The starting design was a nanobody against tRNA pseudouridine synthase A from Bacillota, and it sat on the enzyme mainly through CDR3. Structures and binding outcomes here all come from prediction, not measurement.

Target sequence: MRNILLTLSYKGTRYHGSQVQKNALSVTQVVQDAIQAVYHQRYDIKGCSRTDAGVHANMYCLNFRTESPMPVRKIPLALNAHLPGDISVYRAQQVPDDFHARYSCSEKEYVYKLLDTRFGSPFYEELSYVRGFGLNADDLHRQAQQLVGTHDFRAFCSQKTDQQNTTRTVSHFSVQRCGDLVTFTVRADGFLYNMVRIMVGTLIGLGTGTVHHRIDTILNSGDRSLAGHTAPARGLYLNRVFYPDIRP

Starting design: QVQLVESGGGSVQAGGSLRLSCAASGYTSVIRVMGWFRQAPGKEREGVAALKVLNGITYYADSVKGRFTVSLDNAKNTVYLQMNSLKPEDTALYYCAAGRGAFNGDFVPEAFAYWGQGTQVTVSA

The predicted pose of the binder on its target:
């Protein structure tokens, strides 16, 4: 019995998230079908995260246990032959038997891409938030530092979460501009529902004047209504997942 | 390989105190959370208390808040559970558990890759 970790990327545009759903196409179901096509059986697949409908991934990890002797170097090519062009496995590795892609994960990093232009972008409309807000990235970067650290992030969570503990530790938040591309990068030990998208929407709102409170005030309030809009899923990428003893 | 060894269980009358210890050994650099579960006869295993190794943040089940304290001696890789004001309802087999991933207060047994053999705590009326 070998524990196999797959590392993959996907464009989320046509998927209703990563997690298998009863009435919708999901990334994990498509990967499960490819695994069945290659191995001629189904496995219990453990994914590293739930990504919402339309969210992309540069690095998504999942693991499964198999008796198959297939060399790990052959696994990506075998699976990719059965995957559509918007999902690609780019690494497979054997990991310890006690490894779990979700529960062994110590941190995740998301990137949000905003193309800050008043003119359209036919190449990037599905891959970024295209809208001409006129943001000052350096100013937003300074304000974003208030999100770094350990806080109760209830104000940055969509309502009616079943999670009882809304405290998370954000280790990094940056806002950088290159030309028209504004990139938000955030790394944390975990994220609440829509948390990154609400953080980005809040920073956009601070930059446009539609959010009227400082970030520290919003955090202390616990009140979602003081934060900004939930930025569109098409700008959000699961960029990295971190494990203490494995490099995916 | 990580090994967890519990000690400190025993019998005590209601209102009394016990201190459980759990020493971790082996490949301990991968541990990110350490804590305690318990299982009473006929019940499912439930989370009791846990501590994040890197920042010391602690989590408690509602049933033990204010009575139990979890702590860590980093130098010895040992987690402790101080149990005060014990009740008969606290009678259970107590397991030390450790995980390698992030912990947000959700006591899902699957999130803990490493388990001790358990130590019995019995609280008499």
């Amino acid at each position: 019995m070998r524990n196999i970790l797959l590392t993959l990327s996907y464009k989320g545009t046509r998927y209703h998230g990563s997690q298998v759903q009863k009435n919708a196409l999901s990334v994990t179901q498509v990967v499960q079908d490819a695994i069945q096509a290659v191995y001629h059986q189904r496995y219990d697949i453990k994914g590293c995260s739930r990504t919402d409908a339309g969210v992309h991934a540069n690095m998504y990890c999942l693991n499964f246990r198999t008796e198959s002797p297939m060399p790990v170097r052959k696994i990506p090519l075998a699976l990719n032959a059965h995957l559509p062009g918007d999902i690609s496995v780019y690494r497979a590795q054997q990991v310890p038997d006690d490894f779990h892609a979700r529960y062994s994960c110590s941190e995740k990093e998301y990137v949000y891409k905003l193309l800050d232009t008043r003119f359209g972008s036919p190449f990037y409309e599905e891959l970024s938030y295209v809208r001409g807000f006129g943001l000052n990235a350096d100013d937003l970067h300074r304000q974003a530092q208030q999100l770094v650290g350990t806080h109760d992030f209830r104000a940055f969570c969509s309502q009616k979460t079943d999670q009882q503990n809304t405290t998370r530790t954000v280790s990094h938040f940056s806002v950088q501009r290159c030309g028209d591309l504004v990139t938000f990068t955030v790394r944390a030990d975990g994220f609440l529902y829509n948390m990154v998208r609400i953080m980005v929407g809040t920073l956009i709102g601070l930059g446009t004047g539609t959010v009227h409170h400082r970030i520290d005030t919003i955090l202390n309030s616990g009140d979602r209504s003081l934060a900004g809009h939930t930025a569109p899923a098409r700008g959000l990428y699961l960029n990295r997942v971190f494990y203490p003893d494995i490099r995916p | 390989q990580v090994q967890l060894v519990e000690s400190g269980g025993g019998s005590v009358q209601a209102g009394g105190s016990l201190r459980l210890s759990c020493a971790a050994s082996g490949y301990t650099s991968v541990i990110r959370v350490m804590g305690w579960f318990r299982q009473a006869p006929g019940k499912e295993r439930e989370g009791v208390a846990a501590l994040k190794v890197l920042n010391g943040i602690t989590y408690y089940a509602d049933s033990v808040k204010g009575r139990f304290t979890v702590s860590l001696d980093n130098a010895k890789n040992t987690v402790y559970l101080q149990m005060n004001s014990l009740k008969p309802e606290d009678t259970a087999l107590y397991y030390c558990a450790a995980g390698r991933g992030a912990f947000n207060g959700d006591f899902v047994p699957e999130a803990f890759a490493y388990w001790g053999q358990g130590t019995q705590v019995t609280v008499s009326a």

Residues are numbered sequentially along each chain, not by an antibody scheme. In CDR3, Gly101 and Ala102 paired with the target's backbone, while Arg100 formed salt bridges with target Asp98 and Asp245. CDR1 rested against target Pro244, and Lys52 of CDR2 reached target Asp189.

## Positions 101 and 105

The first variant changed glycine 101 to phenylalanine and glycine 105 to valine. Gly101 had shared a backbone hydrogen bond with target Tyr103, and Gly105 had grazed target Asn165. Once both were introduced, the nanobody became a far weaker binder in prediction. It could not be placed reliably on the target. The loop may have needed glycine's small size or flexibility, though neither substitution was tested alone.

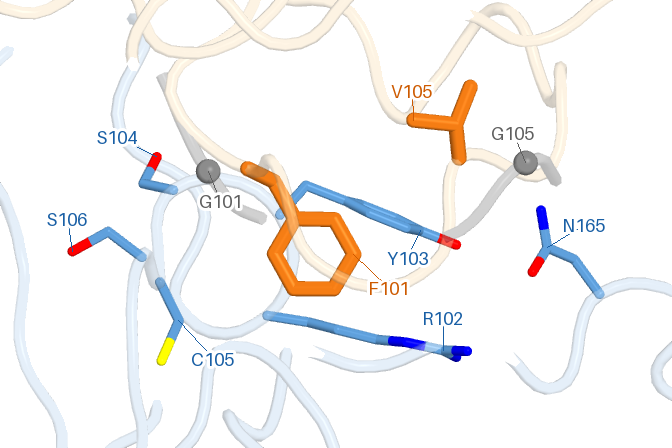
Glycine 101 to phenylalanine and glycine 105 to valine, overlaid on the earlier pose near target Tyr103 and Asn165, with old side chains gray, new ones orange and target residues blue. The close-ups each come from a single predicted structure, whose polar contacts are dashed; only those that persist from model to model count as bonds in the text.

## Position 113

Alanine 113, in marginal contact with target Asp98, was changed to serine. In this variant, the predicted hold on the target was essentially unchanged. Serine also only brushed Asp98, so its hydroxyl probably added little. The backbone bond between binder Gly101 and target Tyr103 disappeared without evident cost.

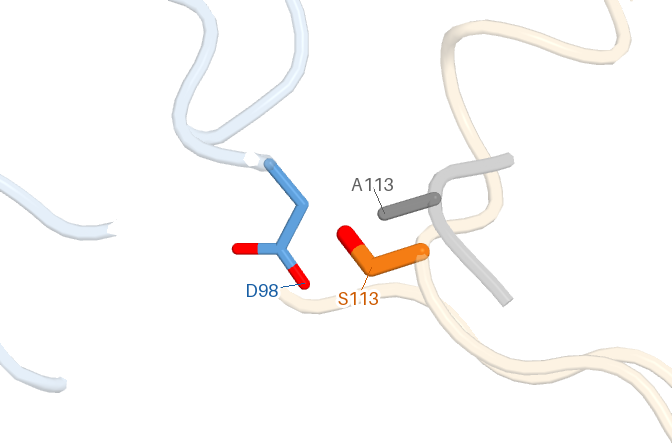
Alanine 113 to serine, beside target Asp98.

## Position 111

Changing alanine 111 to leucine enlarged a residue that lay against target Tyr103. As far as predicted binding went, the substitution was about neutral. Leucine met the same ring and found no new partner, suggesting that alanine already sufficed.

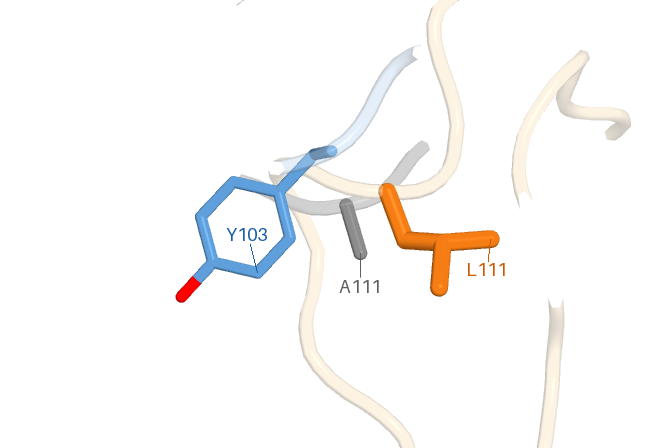
Alanine 111 to leucine, beside target Tyr103.

## Positions 105 and 114

This variant combined glycine 105 to tyrosine with tyrosine 114 to aspartate. Gly105 had skimmed target Asn165, while Tyr114 had leaned on target Asp98 and hydrogen-bonded to it. With both in place, modelled binding became weaker.

Tyr105 settled against Asn165, and binder Asp106 gained a salt bridge with target Arg102, but Asp114 put a negative charge beside Asp98. That repulsion and the lost hydrogen bond plausibly outweighed the gains.

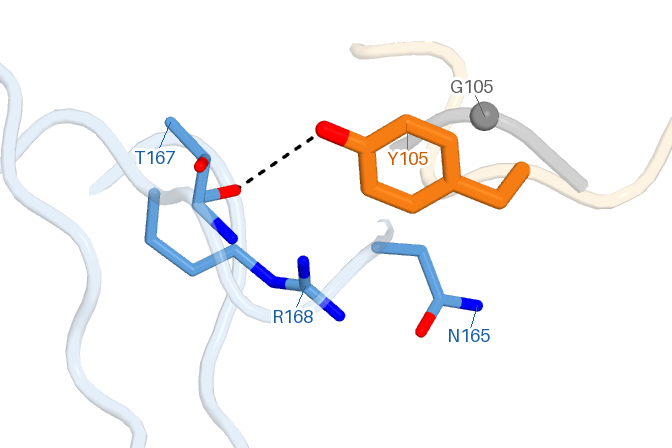
Glycine 105 to tyrosine, near target Asn165, Thr167 and Arg168.

## Position 52

Lysine 52, the salt-bridge partner of target Asp189, was changed to leucine. The variant's computed hold was weaker. Leucine scarcely reached Asp189, and the likely cost was leaving that carboxylate without its polar partner.

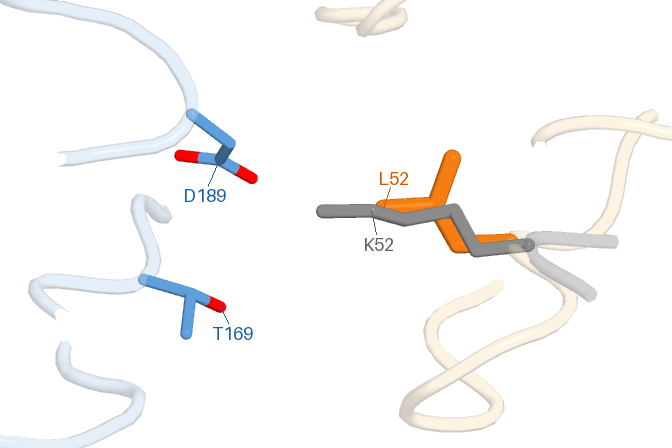
Lysine 52 to leucine, near target Thr169 and Asp189.

## Positions 32 and 101

Arginine 32 to isoleucine came with glycine 101 to tyrosine. Arg32 had rested on target Pro244, and Gly101 had bonded to the backbone of target Tyr103. For predicted binding, the pair was severely detrimental. No dependable pose emerged. A ring at 101 may have crowded the neighbouring backbones, although the loss of Arg32 could also have mattered.

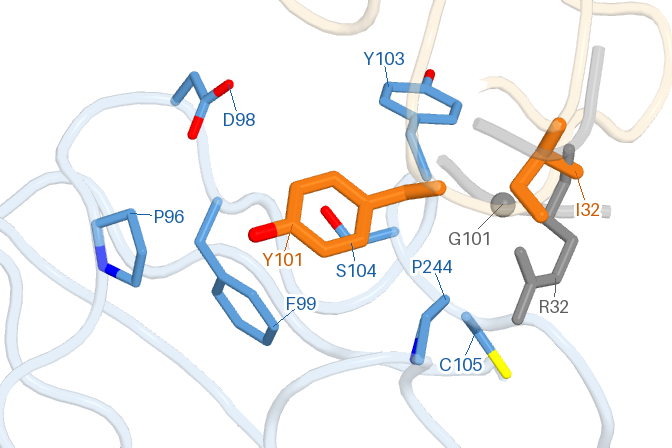
Arginine 32 to isoleucine and glycine 101 to tyrosine, near target Asp98, Tyr103 and Pro244.

## Position 104

Asparagine 104 was changed to phenylalanine. The asparagine had lain against target Arg168, with its backbone hydrogen-bonded to target Asn165. Once phenylalanine was introduced, the nanobody became a tighter binder in the model.

The ring kept the Arg168 contact and extended to target Asp189 and Gly190, probably covering surface that asparagine could not. Binder Arg100 also gained a hydrogen bond to the backbone of target Asp98. This variant replaced the start as the best design so far.

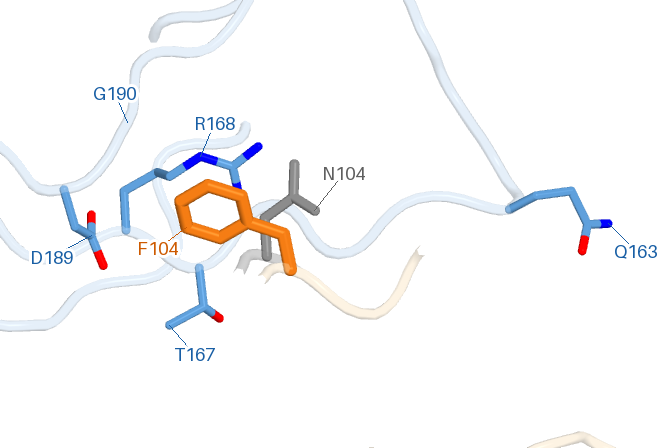
Asparagine 104 to phenylalanine, near target Arg168, Asp189 and Gly190.

## Positions 30 and 108

The next variant changed valine 30 to threonine and valine 108 to proline. Val30 had touched target Pro244 and Asp245, and Val108 had touched target Tyr103. In this variant, the predicted hold was weaker. Thr30 kept only Pro244, while Pro108 still met Tyr103. Either the reduced CDR1 contact or proline's constraint on CDR3 could have been responsible.

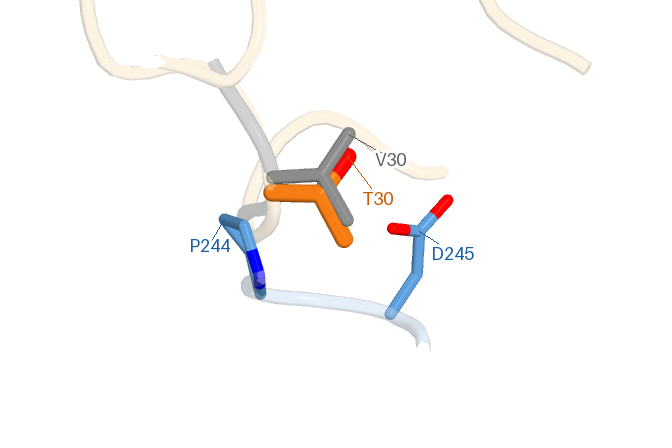
Valine 30 to threonine, beside target Pro244 and Asp245.

## Position 104 again

Phenylalanine 104, which spanned target Arg168, Asp189 and Gly190, was changed to valine. In terms of computed binding, this was detrimental. Valine reached only Arg168, which suggested that the ring's reach mattered more than hydrophobicity alone. Phe104 stayed.

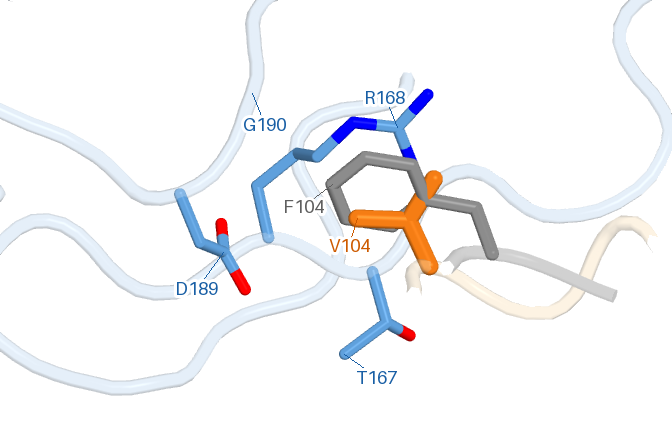
Phenylalanine 104 to valine, near target Arg168, Asp189 and Gly190.

## Positions 101 and 102

Glycine 101 to serine was paired with alanine 102 to lysine. Gly101 now lightly skirted target residues Tyr103 to Ser106, while Ala102 shared a backbone hydrogen bond with target Cys105 and touched target Asp189. Once both were introduced, predicted binding became far weaker. The model gave no trustworthy placement, perhaps because this stretch lay too close to the target to accept larger side chains.

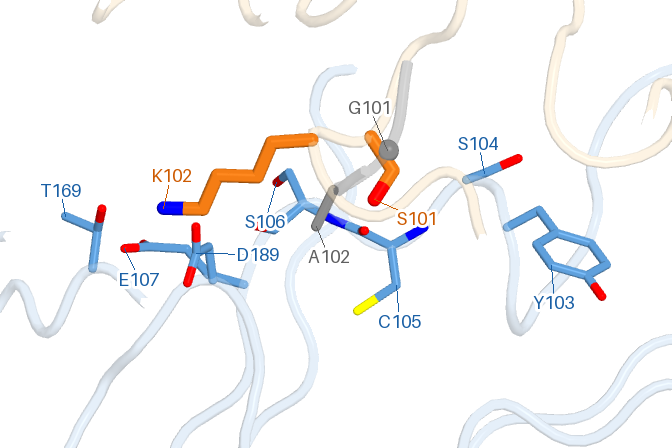
Glycine 101 to serine and alanine 102 to lysine, overlaid on the earlier pose near target Tyr103, Cys105 and Asp189.

## Positions 52 and 110

This variant changed lysine 52 to tyrosine and glutamate 110 to threonine. Lys52 had formed the salt bridge with target Asp189, and Glu110 had rested on target Tyr103. In the double variant, the modelled hold was stronger.

Tyr52 both hydrogen-bonded to Asp189 and lay against it, while Thr110 touched target His100 and Tyr103. Binder Leu54 also came against target Thr169 and Asp189. Unlike leucine at 52, tyrosine offered Asp189 a hydrogen-bond donor, which may explain why the charge was dispensable. The credit could not be divided between the substitutions, and both were carried forward.

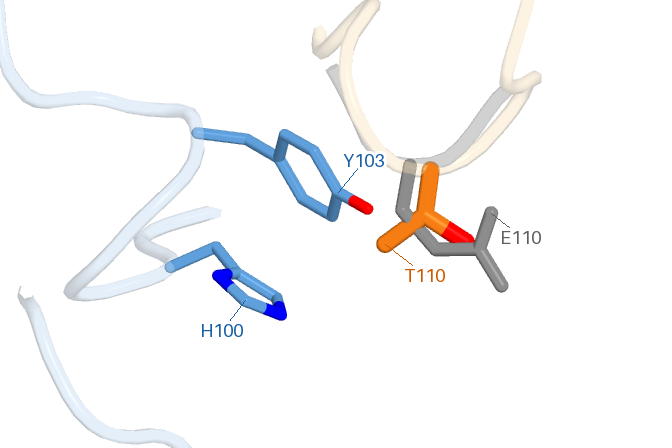
Glutamate 110 to threonine, beside target His100 and Tyr103.

## Position 109

Proline 109, which had no persistent contact with the target, was changed to leucine. As far as predicted binding went, this was beneficial. Leucine made no lasting contact either, and binder Thr110 lost touch with target His100 and Tyr103, so the contacts did not explain the gain. Leu109 joined the best design so far.

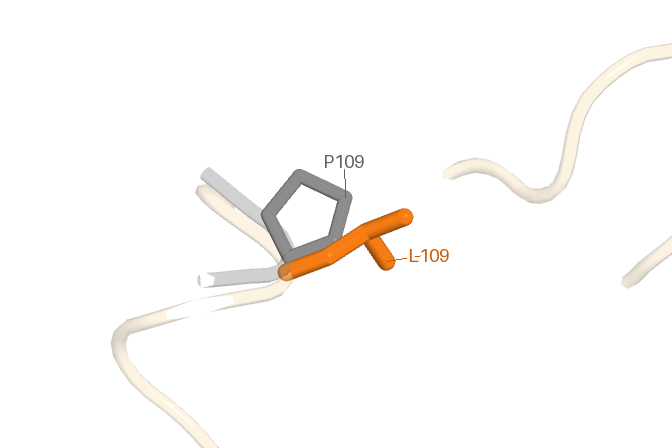
Proline 109 to leucine, with no target residue near enough to draw.

## Positions 100 and 104

Arginine 100 to serine came with phenylalanine 104 to tryptophan. Arg100 had held target Asp98 by a salt bridge and a hydrogen bond to its backbone, bonded to target Ser104 and touched target Pro244. Phe104 had covered target Arg168, Asp189 and Gly190, with its backbone bonded to target Asn165.

With both introduced, the nanobody was predicted to bind far more weakly. Its position on the target became uncertain. Serine was probably too short to replace arginine's network, and tryptophan may also have been too bulky.

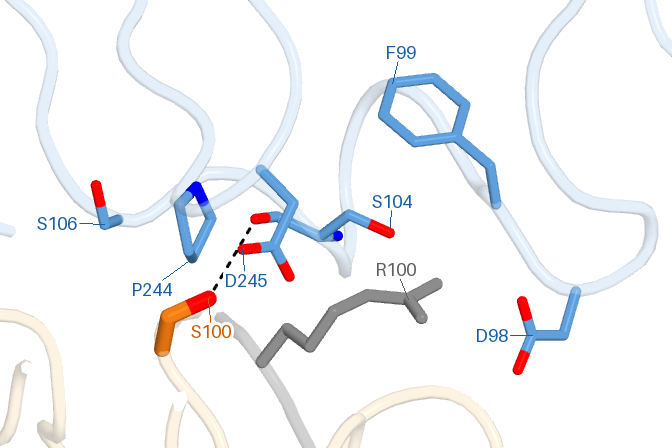
Arginine 100 to serine, near target Asp98, Ser104 and Pro244.

## Position 108

Valine 108, which sat against target Tyr103, was changed to arginine. In this variant, the computed hold was far weaker, and no reliable complex was found. A long, charged side chain probably could not fit where compact valine had met the ring.

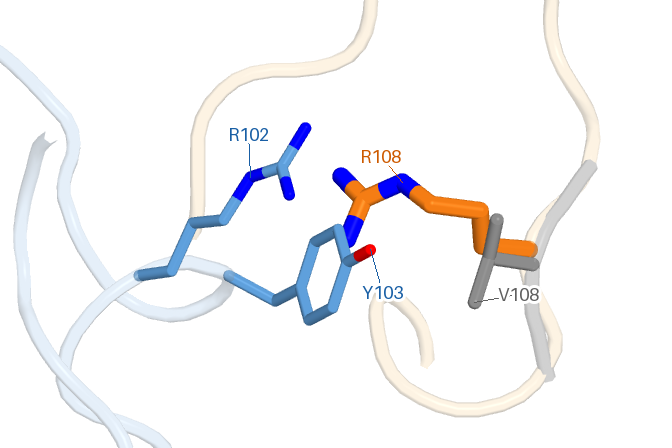
Valine 108 to arginine, overlaid on the earlier pose near target Arg102 and Tyr103.

## Positions 100 and 108

This variant changed arginine 100 to methionine and valine 108 to tryptophan. Arg100 had engaged target Asp98, Ser104 and Pro244, and Val108 had met target Tyr103. For modelled binding, the combination was highly detrimental. It left no credible pose to inspect. Methionine cannot form arginine's salt bridge and tryptophan is much larger than valine, so either could have disrupted the fit.

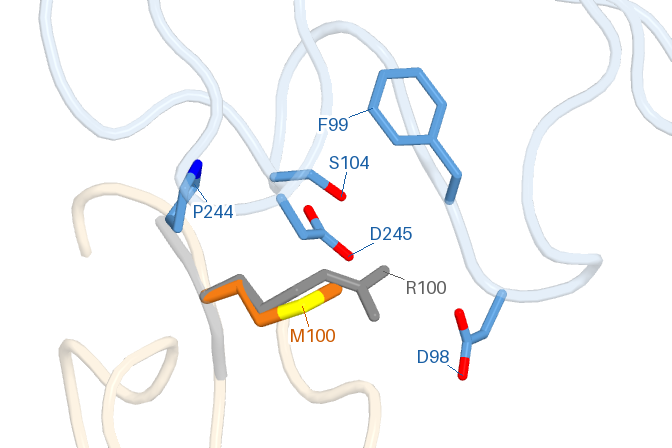
Arginine 100 to methionine, overlaid on the earlier pose near target Asp98, Ser104 and Pro244.

## The final design and what the target favored

The best design overall carried lysine 52 to tyrosine, asparagine 104 to phenylalanine, proline 109 to leucine and glutamate 110 to threonine. It was predicted to bind far better than the start, with a confidently modelled interface.

Final design: QVQLVESGGGSVQAGGSLRLSCAASGYTSVIRVMGWFRQAPGKEREGVAALYVLNGITYYADSVKGRFTVSLDNAKNTVYLQMNSLKPEDTALYYCAAGRGAFFGDFVLTAFAYWGQGTQVTVSA

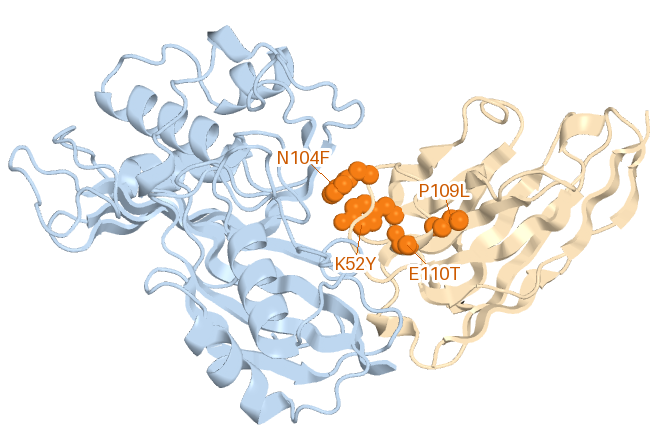
The whole final complex, with the target pale blue, the binder pale orange and side chains that differ from the start as orange spheres.

The predictions favored an interface carried by CDR3, with arginine at 100 facing target Asp98, phenylalanine at 104 across target Arg168, Asp189 and Gly190, and compact valine at 108 against target Tyr103. They also favored keeping Gly101 and Ala102 small beside the target backbone around Cys105, although the evidence for positions 100 to 102 came only from paired substitutions. At 52 they favored a hydrogen-bond donor for target Asp189, with tyrosine doing best in a variant that also carried Thr110. Leucine was preferred to proline at 109 for unclear reasons, while the substitutions at 111 and 113 made little difference.

The predictions argued against enlarging 101 or 102, removing Arg100, shrinking 104 to valine, placing a large or charged residue at 108, using a nonpolar side chain at 52, or bringing an acidic residue close to target Asp98.